Binder variants against a Pedobacter YdhG-like protein

The target is a YdhG-like domain-containing protein from Pedobacter.

Target sequence: MKTDFVEIFQTIRAAMQAYEAMGFNDRVNSETAYELWSEKEVVIDGKKRLGWFFASVVIMKNYVGFYFMPIYLEPEMKTAFDPKLLKHLKGKSCFHIKKLDFELLSMIESAMGEGFKLYKEKGWVD

Starting minibinder: MTEKRRRRRERRLRHYLAFQDWHRENGIGGESFAQTFGKFADIADDDSTDNVDADAVFAALLQ

The predicted pose of the binder on its target:
Amino acid sequence: MKTDFVEIFQTIRAAMQAYEAMGFNDRVNSETAYELWSEKEVVIDGKKRLGWFFASVVIMKNYVGFYFMPIYLEPEMKTAFDPKLLKHLKGKSCFHIKKLDFELLSMIESAMGEGFKLYKEKGWVD
Amino acid sequence: MTEKRRRRRERRLRHYLAFQDWHRENGIGGESFAQTFGKFADIADDDSTDNVDADAVFAALLQ
Repeated sequence: MKTDFVEIFQTIRAAMQAYEAMGFNDRVNSETAYELWSEKEVVIDGKKRLGWFFASVVIMKNYVGFYFMPIYLEPEMKTAFDPKLLKHLKGKSCFHIKKLDFELLSMIESAMGEGFKLYKEKGWVD
Repeated sequence: MTEKRRRRRERRLRHYLAFQDWHRENGIGGESFAQTFGKFADIADDDSTDNVDADAVFAALLQ
């Protein structure tokens, strides 16, 4: 069980870094924040969209925030998630993590897989 | 139920795109895209049809 926010952040960042090989770019990578973006250009309604935010992990005052854009864009994705993960969701896009065990990390990894699948199906990542 | 889900997804995509446009021109220094979007999403009425009151939401973000 990890309770140190730096350890929690570094652990989640390590899991996210696997997606740098899957078409995502680490637009932000610091000691306290890490962000993954697809750099694929997508045209919607004749307007170019330059990059697609996917997920980030950031050290906050009272929690480590895992921002996960797929769950905002596809709300029905919640039905595929374990209730133990869902209880951490605050608002529409951010999971608040104060303690991290292997089970919760596995659920976060599974969620990223579902989000990646969505982004591939939508053409938002190569 | 399927139509309600489809409209919700479409609305959320439109909200994200509107935010993307706003953030490109008005991004808040020191705060990340993800943090600012989280505040936007929490304020925006995602049950609206096609038109979020973007001016009101963005005004709240600048306070």

Every structure here, and every gain or loss in binding, is a computational estimate rather than a measurement.

1. Q: In binder helix 1, L13 rests against target W52 and W124, while Y16 touches target W52, M69 and L73 and hydrogen-bonds to the F53 backbone. Is predicted binding diminished in the L13M+Y16V variant? A: Yes, so the starting sequence remains the working design. M13 adds target I44, but V16 loses L73 and the hydrogen bond, probably because valine is short and has no hydroxyl.

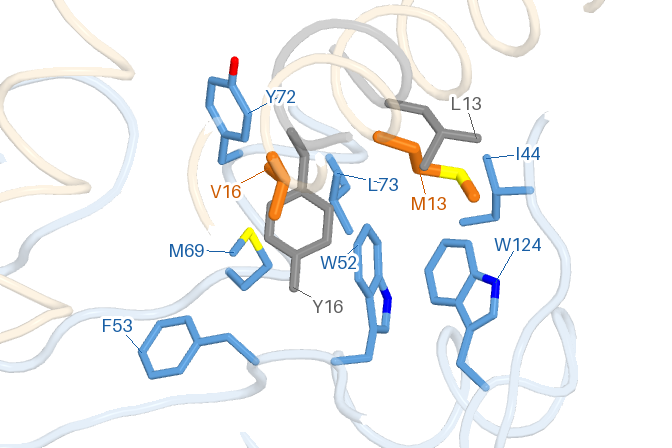
L13M+Y16V near target W52, F53 and M69, with old side chains gray, new ones orange and target residues blue. Only one of the repeated predictions is pictured each time, with dashes for its possible hydrogen bonds; a bond that most other predictions lack is treated as absent in the text.

2. Q: In the binder's loops, S32 grazes target E35 and D46 lies against target K92. Would dropping S32T+D46A from the panel mean missing a better binder? A: Yes. It is predicted to bind far better and becomes the working design. T32 brushes target V28, A33, E35 and V58, and A46 scarcely reaches K92. These light contacts don't explain the gain, though new bonds from binder R8 and Q20 to target E76 and R49, respectively, may contribute.

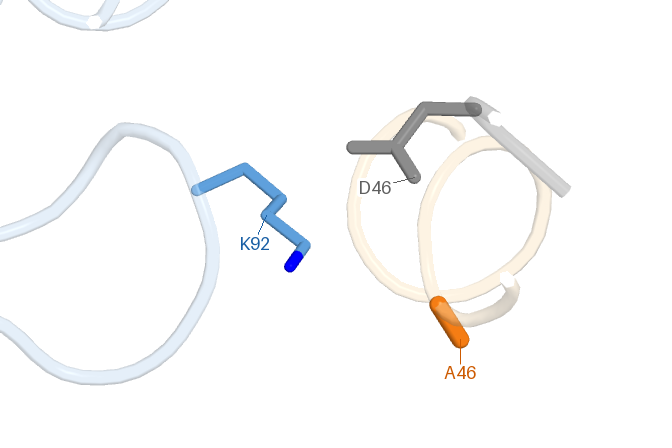
D46A beside target K92, with the old binder overlaid on the new pose.

3. Q: Binder Y16 nestles among target W52, F53, M69 and L73, and A41 in helix 2 touches target Y72. What's the verdict on Y16R+A41V? A: Unfavourable, with much weaker predicted binding. V41 keeps its contact, but R16 loses W52, F53 and the backbone hydrogen bond. A charged side chain probably suits this hydrophobic patch poorly.

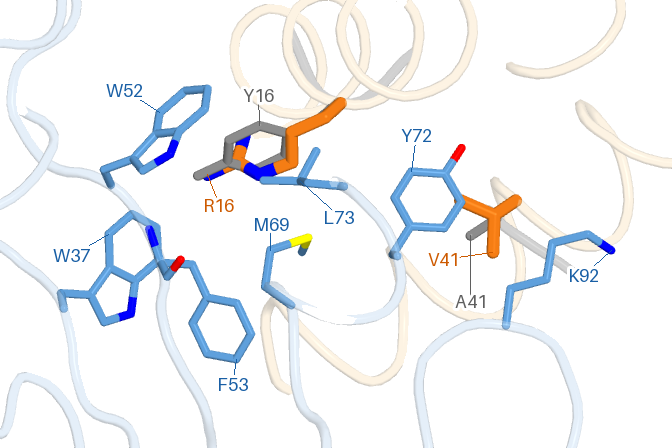
Y16R+A41V with target W52, F53, M69 and Y72.

4. Q: Y16L+T32W replaces the same binder tyrosine and the loop threonine that skims target E35 and V58. Is modelled binding diminished? A: Yes, greatly. W32 finds no lasting contact, and L16 gains target W124 but loses W52 and F53. Hydrophobic character alone seems insufficient at position 16, though W32 may share the blame.

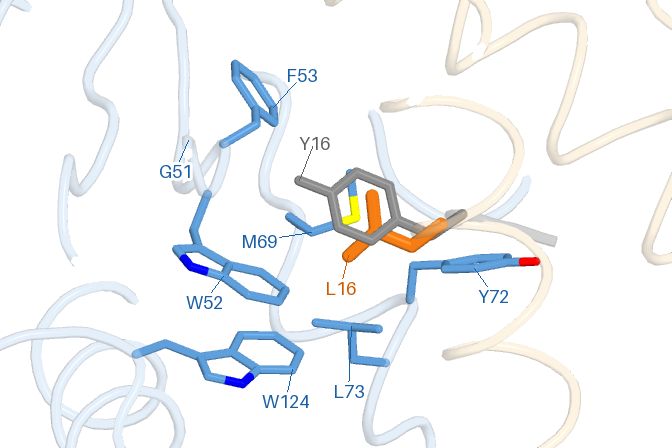
Y16L among target W52, F53, M69, L73 and W124.

5. Q: In binder helix 2, Q35 meets target V58, M60 and Y67, and A41 meets target Y72. Would skipping Q35I+A41I mean missing an improvement? A: No, predicted binding declines. Both isoleucines keep those partners, and I41 adds target K92. However, binder D42 and D45 lose their hydrogen bonds to K92, perhaps because the added bulk crowds that target loop.

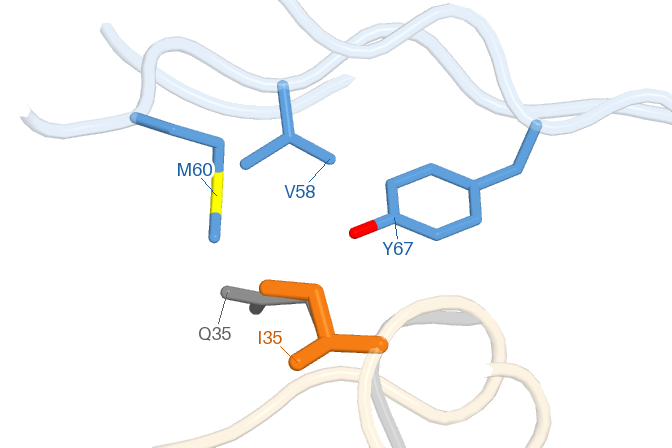
Q35I beside target V58, M60 and Y67.

6. Q: Binder F33, in helix 2, sits against target W37 and F53, and Q35 against target V58, M60 and Y67. What's the verdict on F33K+Q35I? A: Unfavourable: computed binding falls sharply. K33 has no stable partner and I35 retains only M60. Lysine is probably a poor substitute for a ring against two aromatic residues.

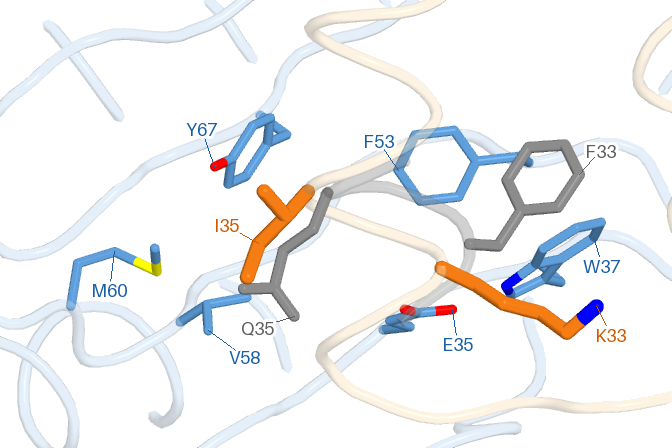
F33K+Q35I with target W37, F53, M60 and Y67.

7. Q: At the end of binder helix 2, D45 hydrogen-bonds to target Y72 and K92, and the adjoining A46 grazes K92. Does D45L+A46Q diminish predicted binding? A: Yes, by a wide margin. Q46 makes no steady contact, and L45 touches both target residues without bonding to either. This site appears to need polar bonding as well as packing.

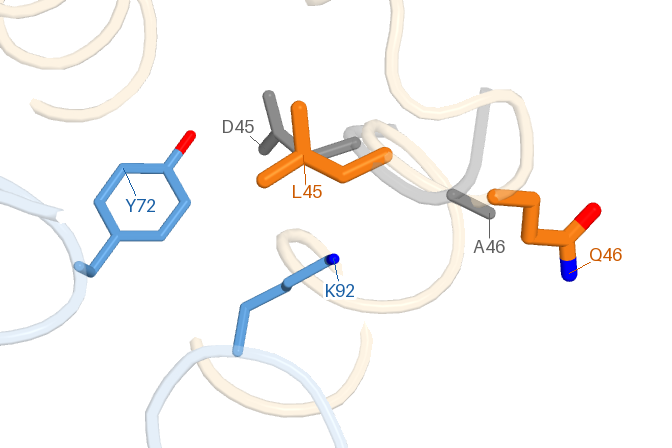
D45L+A46Q near target Y72 and K92.

8. Q: The binder's terminal M1 has no lasting target contact, whereas Y16 bonds to the target F53 backbone. Would omitting M1Q+Y16F cost us a better binder? A: No, it is expected to bind far more weakly. Q1 stays unengaged. F16 keeps target W52, M69 and L73 and adds W124, but loses F53 and the hydrogen bond. Although two residues change, this suggests that the tyrosine hydroxyl matters.

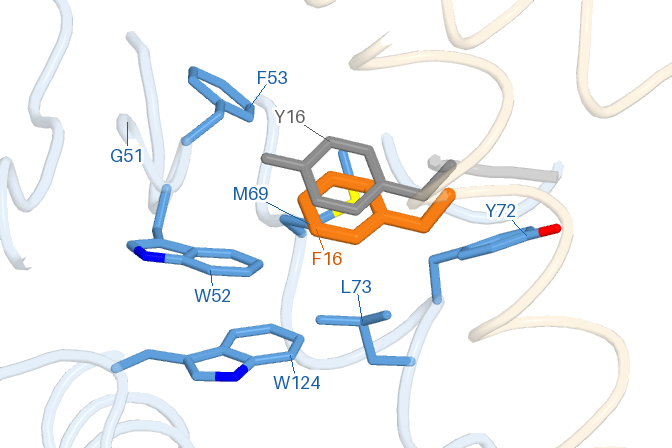
Y16F among target W52, F53, M69 and L73.

9. Q: In binder helix 1, R5 forms a salt bridge with target E76, and Q20 hydrogen-bonds to target R49 and the G51 backbone. What's the verdict on R5E+Q20M? A: Unfavourable, with weaker modelled binding. E5 puts a negative charge beside E76, and M20 trades both hydrogen bonds for contact with target W52. Either change could account for the decline.

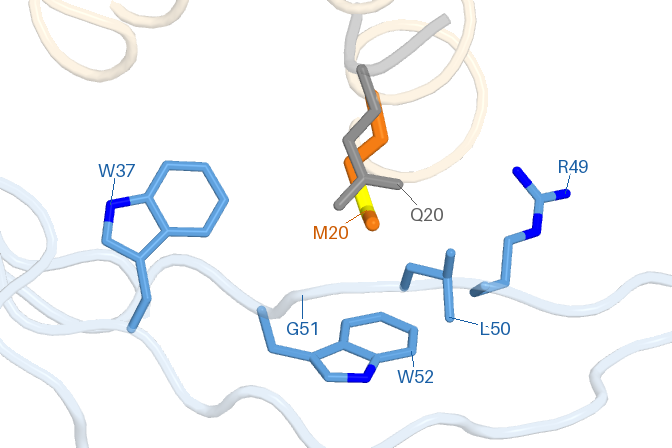
Q20M near target R49, G51 and W52.

10. Q: Binder R5 pairs with target E76, while R12, further along helix 1, touches target Y72 and P75 and bonds to the Y72 backbone. Is predicted binding diminished in R5Q+R12F? A: Yes, severely. Both new residues keep their packing, but the salt bridge and hydrogen bond disappear. Phenylalanine's side chain cannot donate a hydrogen bond, which may be part of the cost.

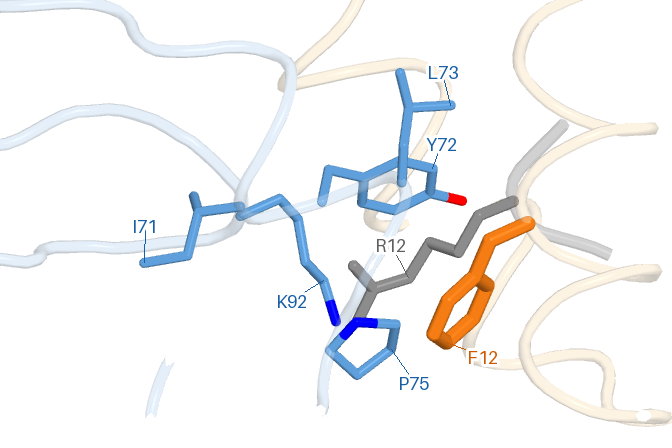
R12F beside target Y72 and P75.

11. Q: R5K+L13Y alters the binder's salt bridge to target E76 and the leucine against target W52. Would leaving it out mean missing a better binder? A: No, computed binding declines. K5 preserves the bridge, while Y13 exchanges W52 for target W124. The larger ring may fit less well, as binder Y16 also loses its packing against target F53.

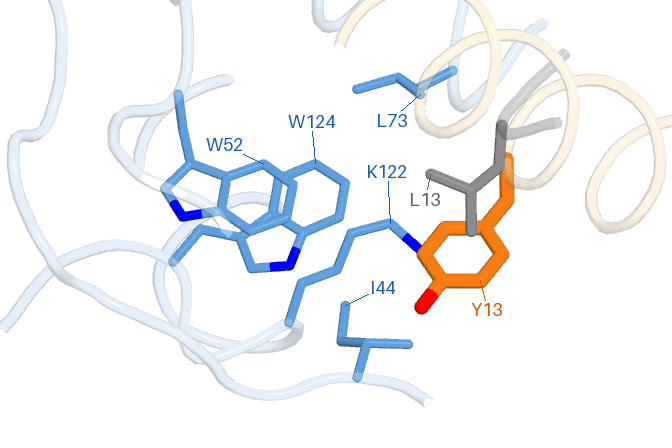
L13Y with target W52 and W124.

12. Q: Binder R9 in helix 1 pairs with target E74, close to the like-charged K122, and F37 in helix 2 touches target M69 and Y72. What's the verdict on R9W+F37L? A: Unfavourable: predicted binding weakens. W9 spreads across target L73, E74, L118, K122 and W124, and L37 swaps Y72 for target F53. The extra packing apparently fails to repay the lost salt bridge and aromatic contact.

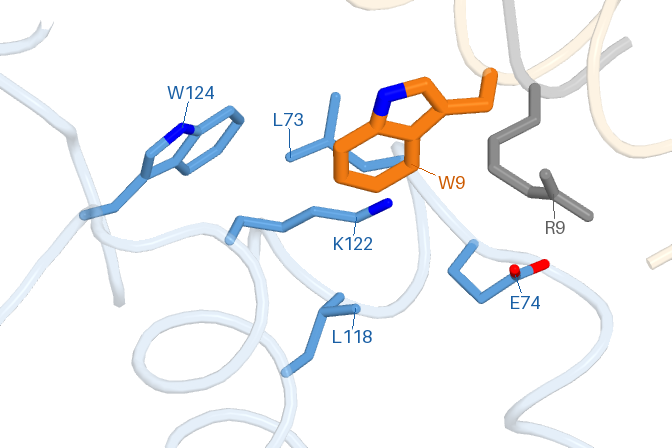
R9W among target L73, E74, L118, K122 and W124.

13. Q: In binder helix 2, A34 tucks against target F53 and Y67 and bonds through its backbone to E35, while F37 meets target M69 and Y72. Does A34R+F37G diminish modelled binding? A: Yes, drastically. The binder shifts, R34 touches only target A33, and G37 has no stable contact. Arginine is probably too large here, while glycine removes a ring and may loosen the helix.

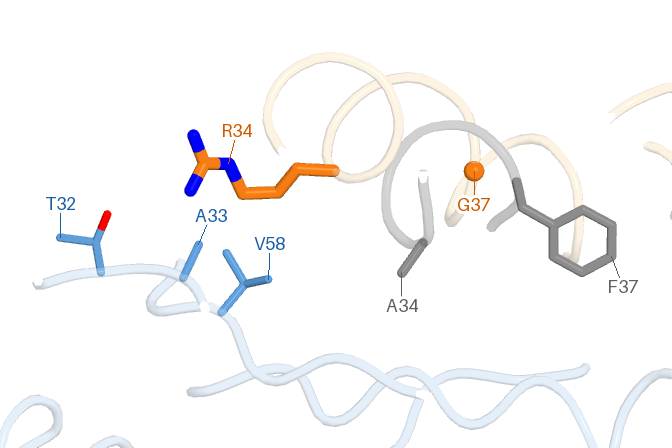
A34R+F37G near target T32, A33 and V58, with the old binder overlaid on the new pose.

14. Q: Binder R5 forms a salt bridge with target E76, and the binder's loop residue S48 has no regular partner. Would dropping R5Q+S48D mean missing a better binder? A: Yes. Predicted binding improves, and this becomes the working design. Q5 still touches E76 while binder R9 picks up a salt bridge to it, and D48 brushes target K92, perhaps adding electrostatic attraction. Since R5Q is tolerated here, R12F looks the likelier liability in variant 10.

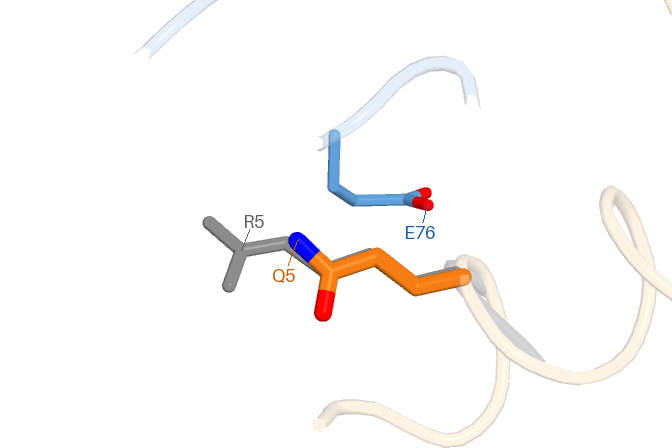
R5Q beside target E76.

15. Q: Binder R12 bonds to the target Y72 backbone, and binder D45 to target Y72 and K92. What's the verdict on R12L+D45Y? A: Unfavourable, with far weaker computed binding. L12 touches target Y72 and P75 and bonds to Y72 through its own backbone, while Y45 keeps the packing but loses both hydrogen bonds. As with D45L, contact alone seems a poor replacement.

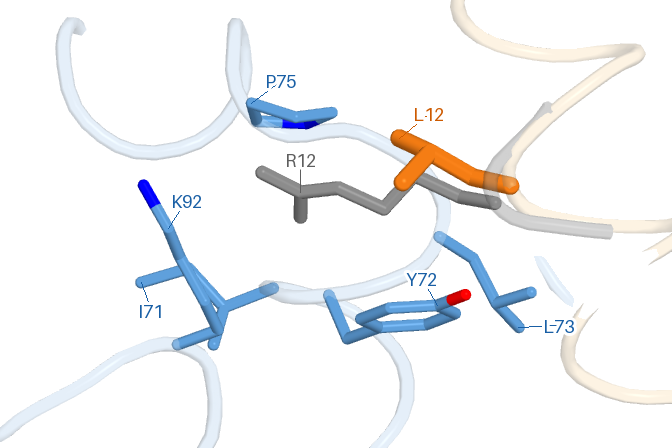
R12L near target Y72 and P75.

16. Q: Binder L13 leans on target W52, and binder A41 on target Y72. Is predicted binding diminished in L13W+A41E? A: Yes, greatly. W13 adds target I44 and W124, and E41 leaves Y72 to hydrogen-bond with target K92 and S93. These gains don't explain the result, but the larger residues may disturb their neighbours: binder D42 loses its bond to K92, and binder Q35 loses target Y67.

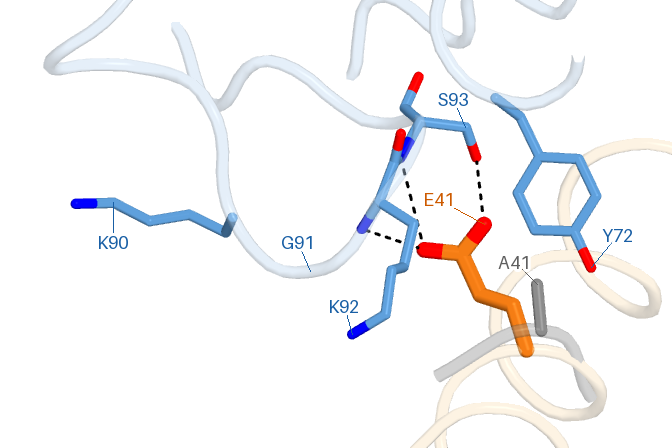
A41E with target Y72, K92 and S93.

17. Q: Binder D21 in helix 1 forms salt bridges with target K47 and R49, and A34 sits against target F53 and Y67. Would discarding D21Q+A34H forfeit an improvement? A: No, modelled binding drops steeply. Q21 loses both bridges, and H34 gains a hydrogen bond to target S56 but loses the backbone bond to E35. Lost charge pairing and crowding are both plausible causes.

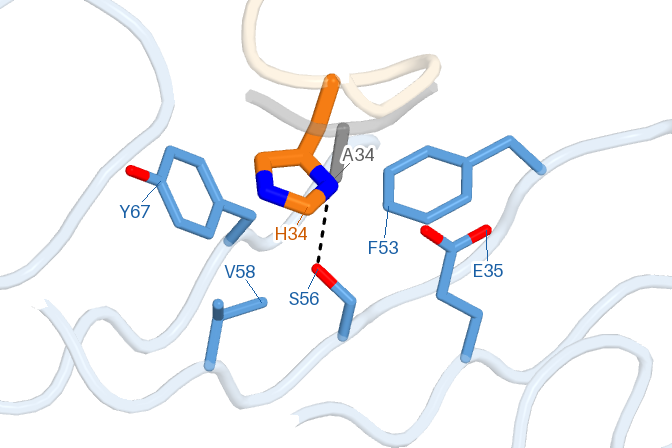
A34H among target E35, F53, S56 and Y67.

18. Q: In binder helix 1, R12 bonds to target Y72, while L17 touches target I44, R49 and W52. What's the verdict on R12P+L17H? A: Unfavourable: binding is predicted to be much weaker. P12 touches target Y72 and L73 without the hydrogen bond, and H17 keeps only R49. Proline may distort the helix, which would fit binder Q5 and R8 both losing target E76.

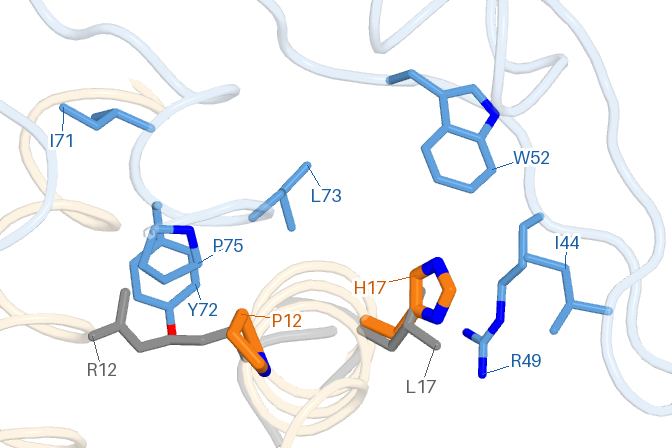
R12P+L17H with target I44, R49, W52 and Y72.

19. Q: Binder D21 pairs with target K47 and R49, and binder A41 touches target Y72. Does D21A+A41E diminish computed binding? A: Yes, sharply. A21 has no lasting contact, while E41 again bonds to target K92 and S93 and binder Q35 again loses target Y67. The new hydrogen bonds apparently cannot offset the lost salt bridges and packing.

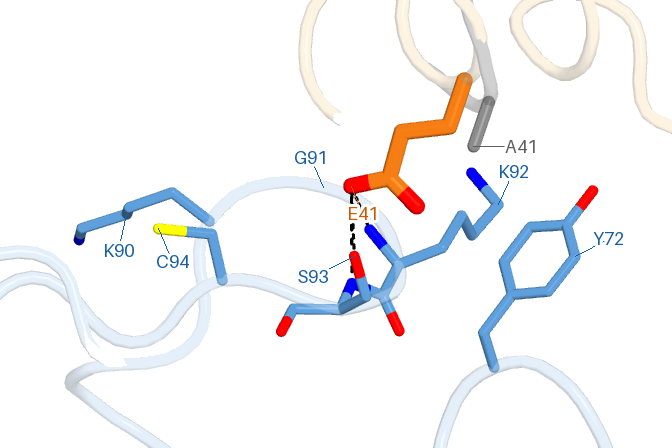
A41E beside target Y72, G91, K92 and S93.

The best design is variant 14, which carries R5Q+S32T+D46A+S48D and is predicted to bind far better than the start, with a confidently modelled interface.

Final sequence: MTEKQRRRRERRLRHYLAFQDWHRENGIGGETFAQTFGKFADIADADDTDNVDADAVFAALLQ

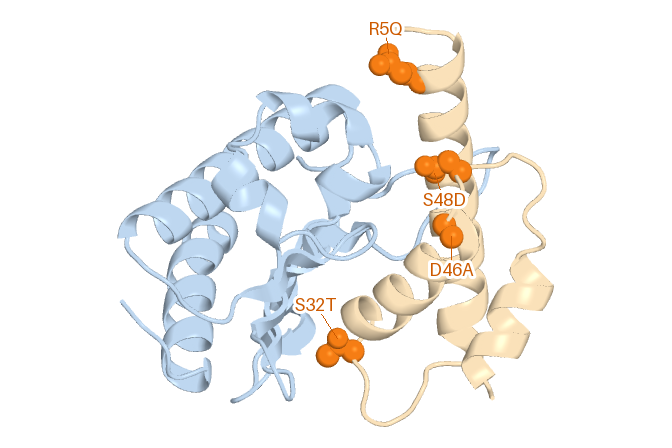
The final complex, with the target pale blue, the binder pale orange and side chains that differ from the start as orange spheres.

Because the mutations come in pairs, what this target wants at any one position is an inference. The predictions favour a hydrophobic centre, with binder Y16 against target W52, M69 and L73 and hydrogen-bonded to the F53 backbone. Around it, they favour leucines at binder positions 13 and 17 against target W52, phenylalanine at 33 against target W37 and F53, and phenylalanine at 37 against target M69 and Y72. Small alanines are preferred at binder positions 34 and 41.

At the edges, the predictions favour polar partners: binder R8 and R9 for the target's acidic E74 and E76 patch, D21 for target K47 and R49, Q20 for target R49 and G51, R12 for target Y72, and D45 for target Y72 and K92. They also favour the binder pairs T32 with A46 and Q5 with D48, although their direct contacts are modest. They argue against replacing Y16, enlarging positions 13, 34 or 41, putting proline or glycine in the helices, and trading hydrogen bonds or salt bridges for hydrophobic bulk.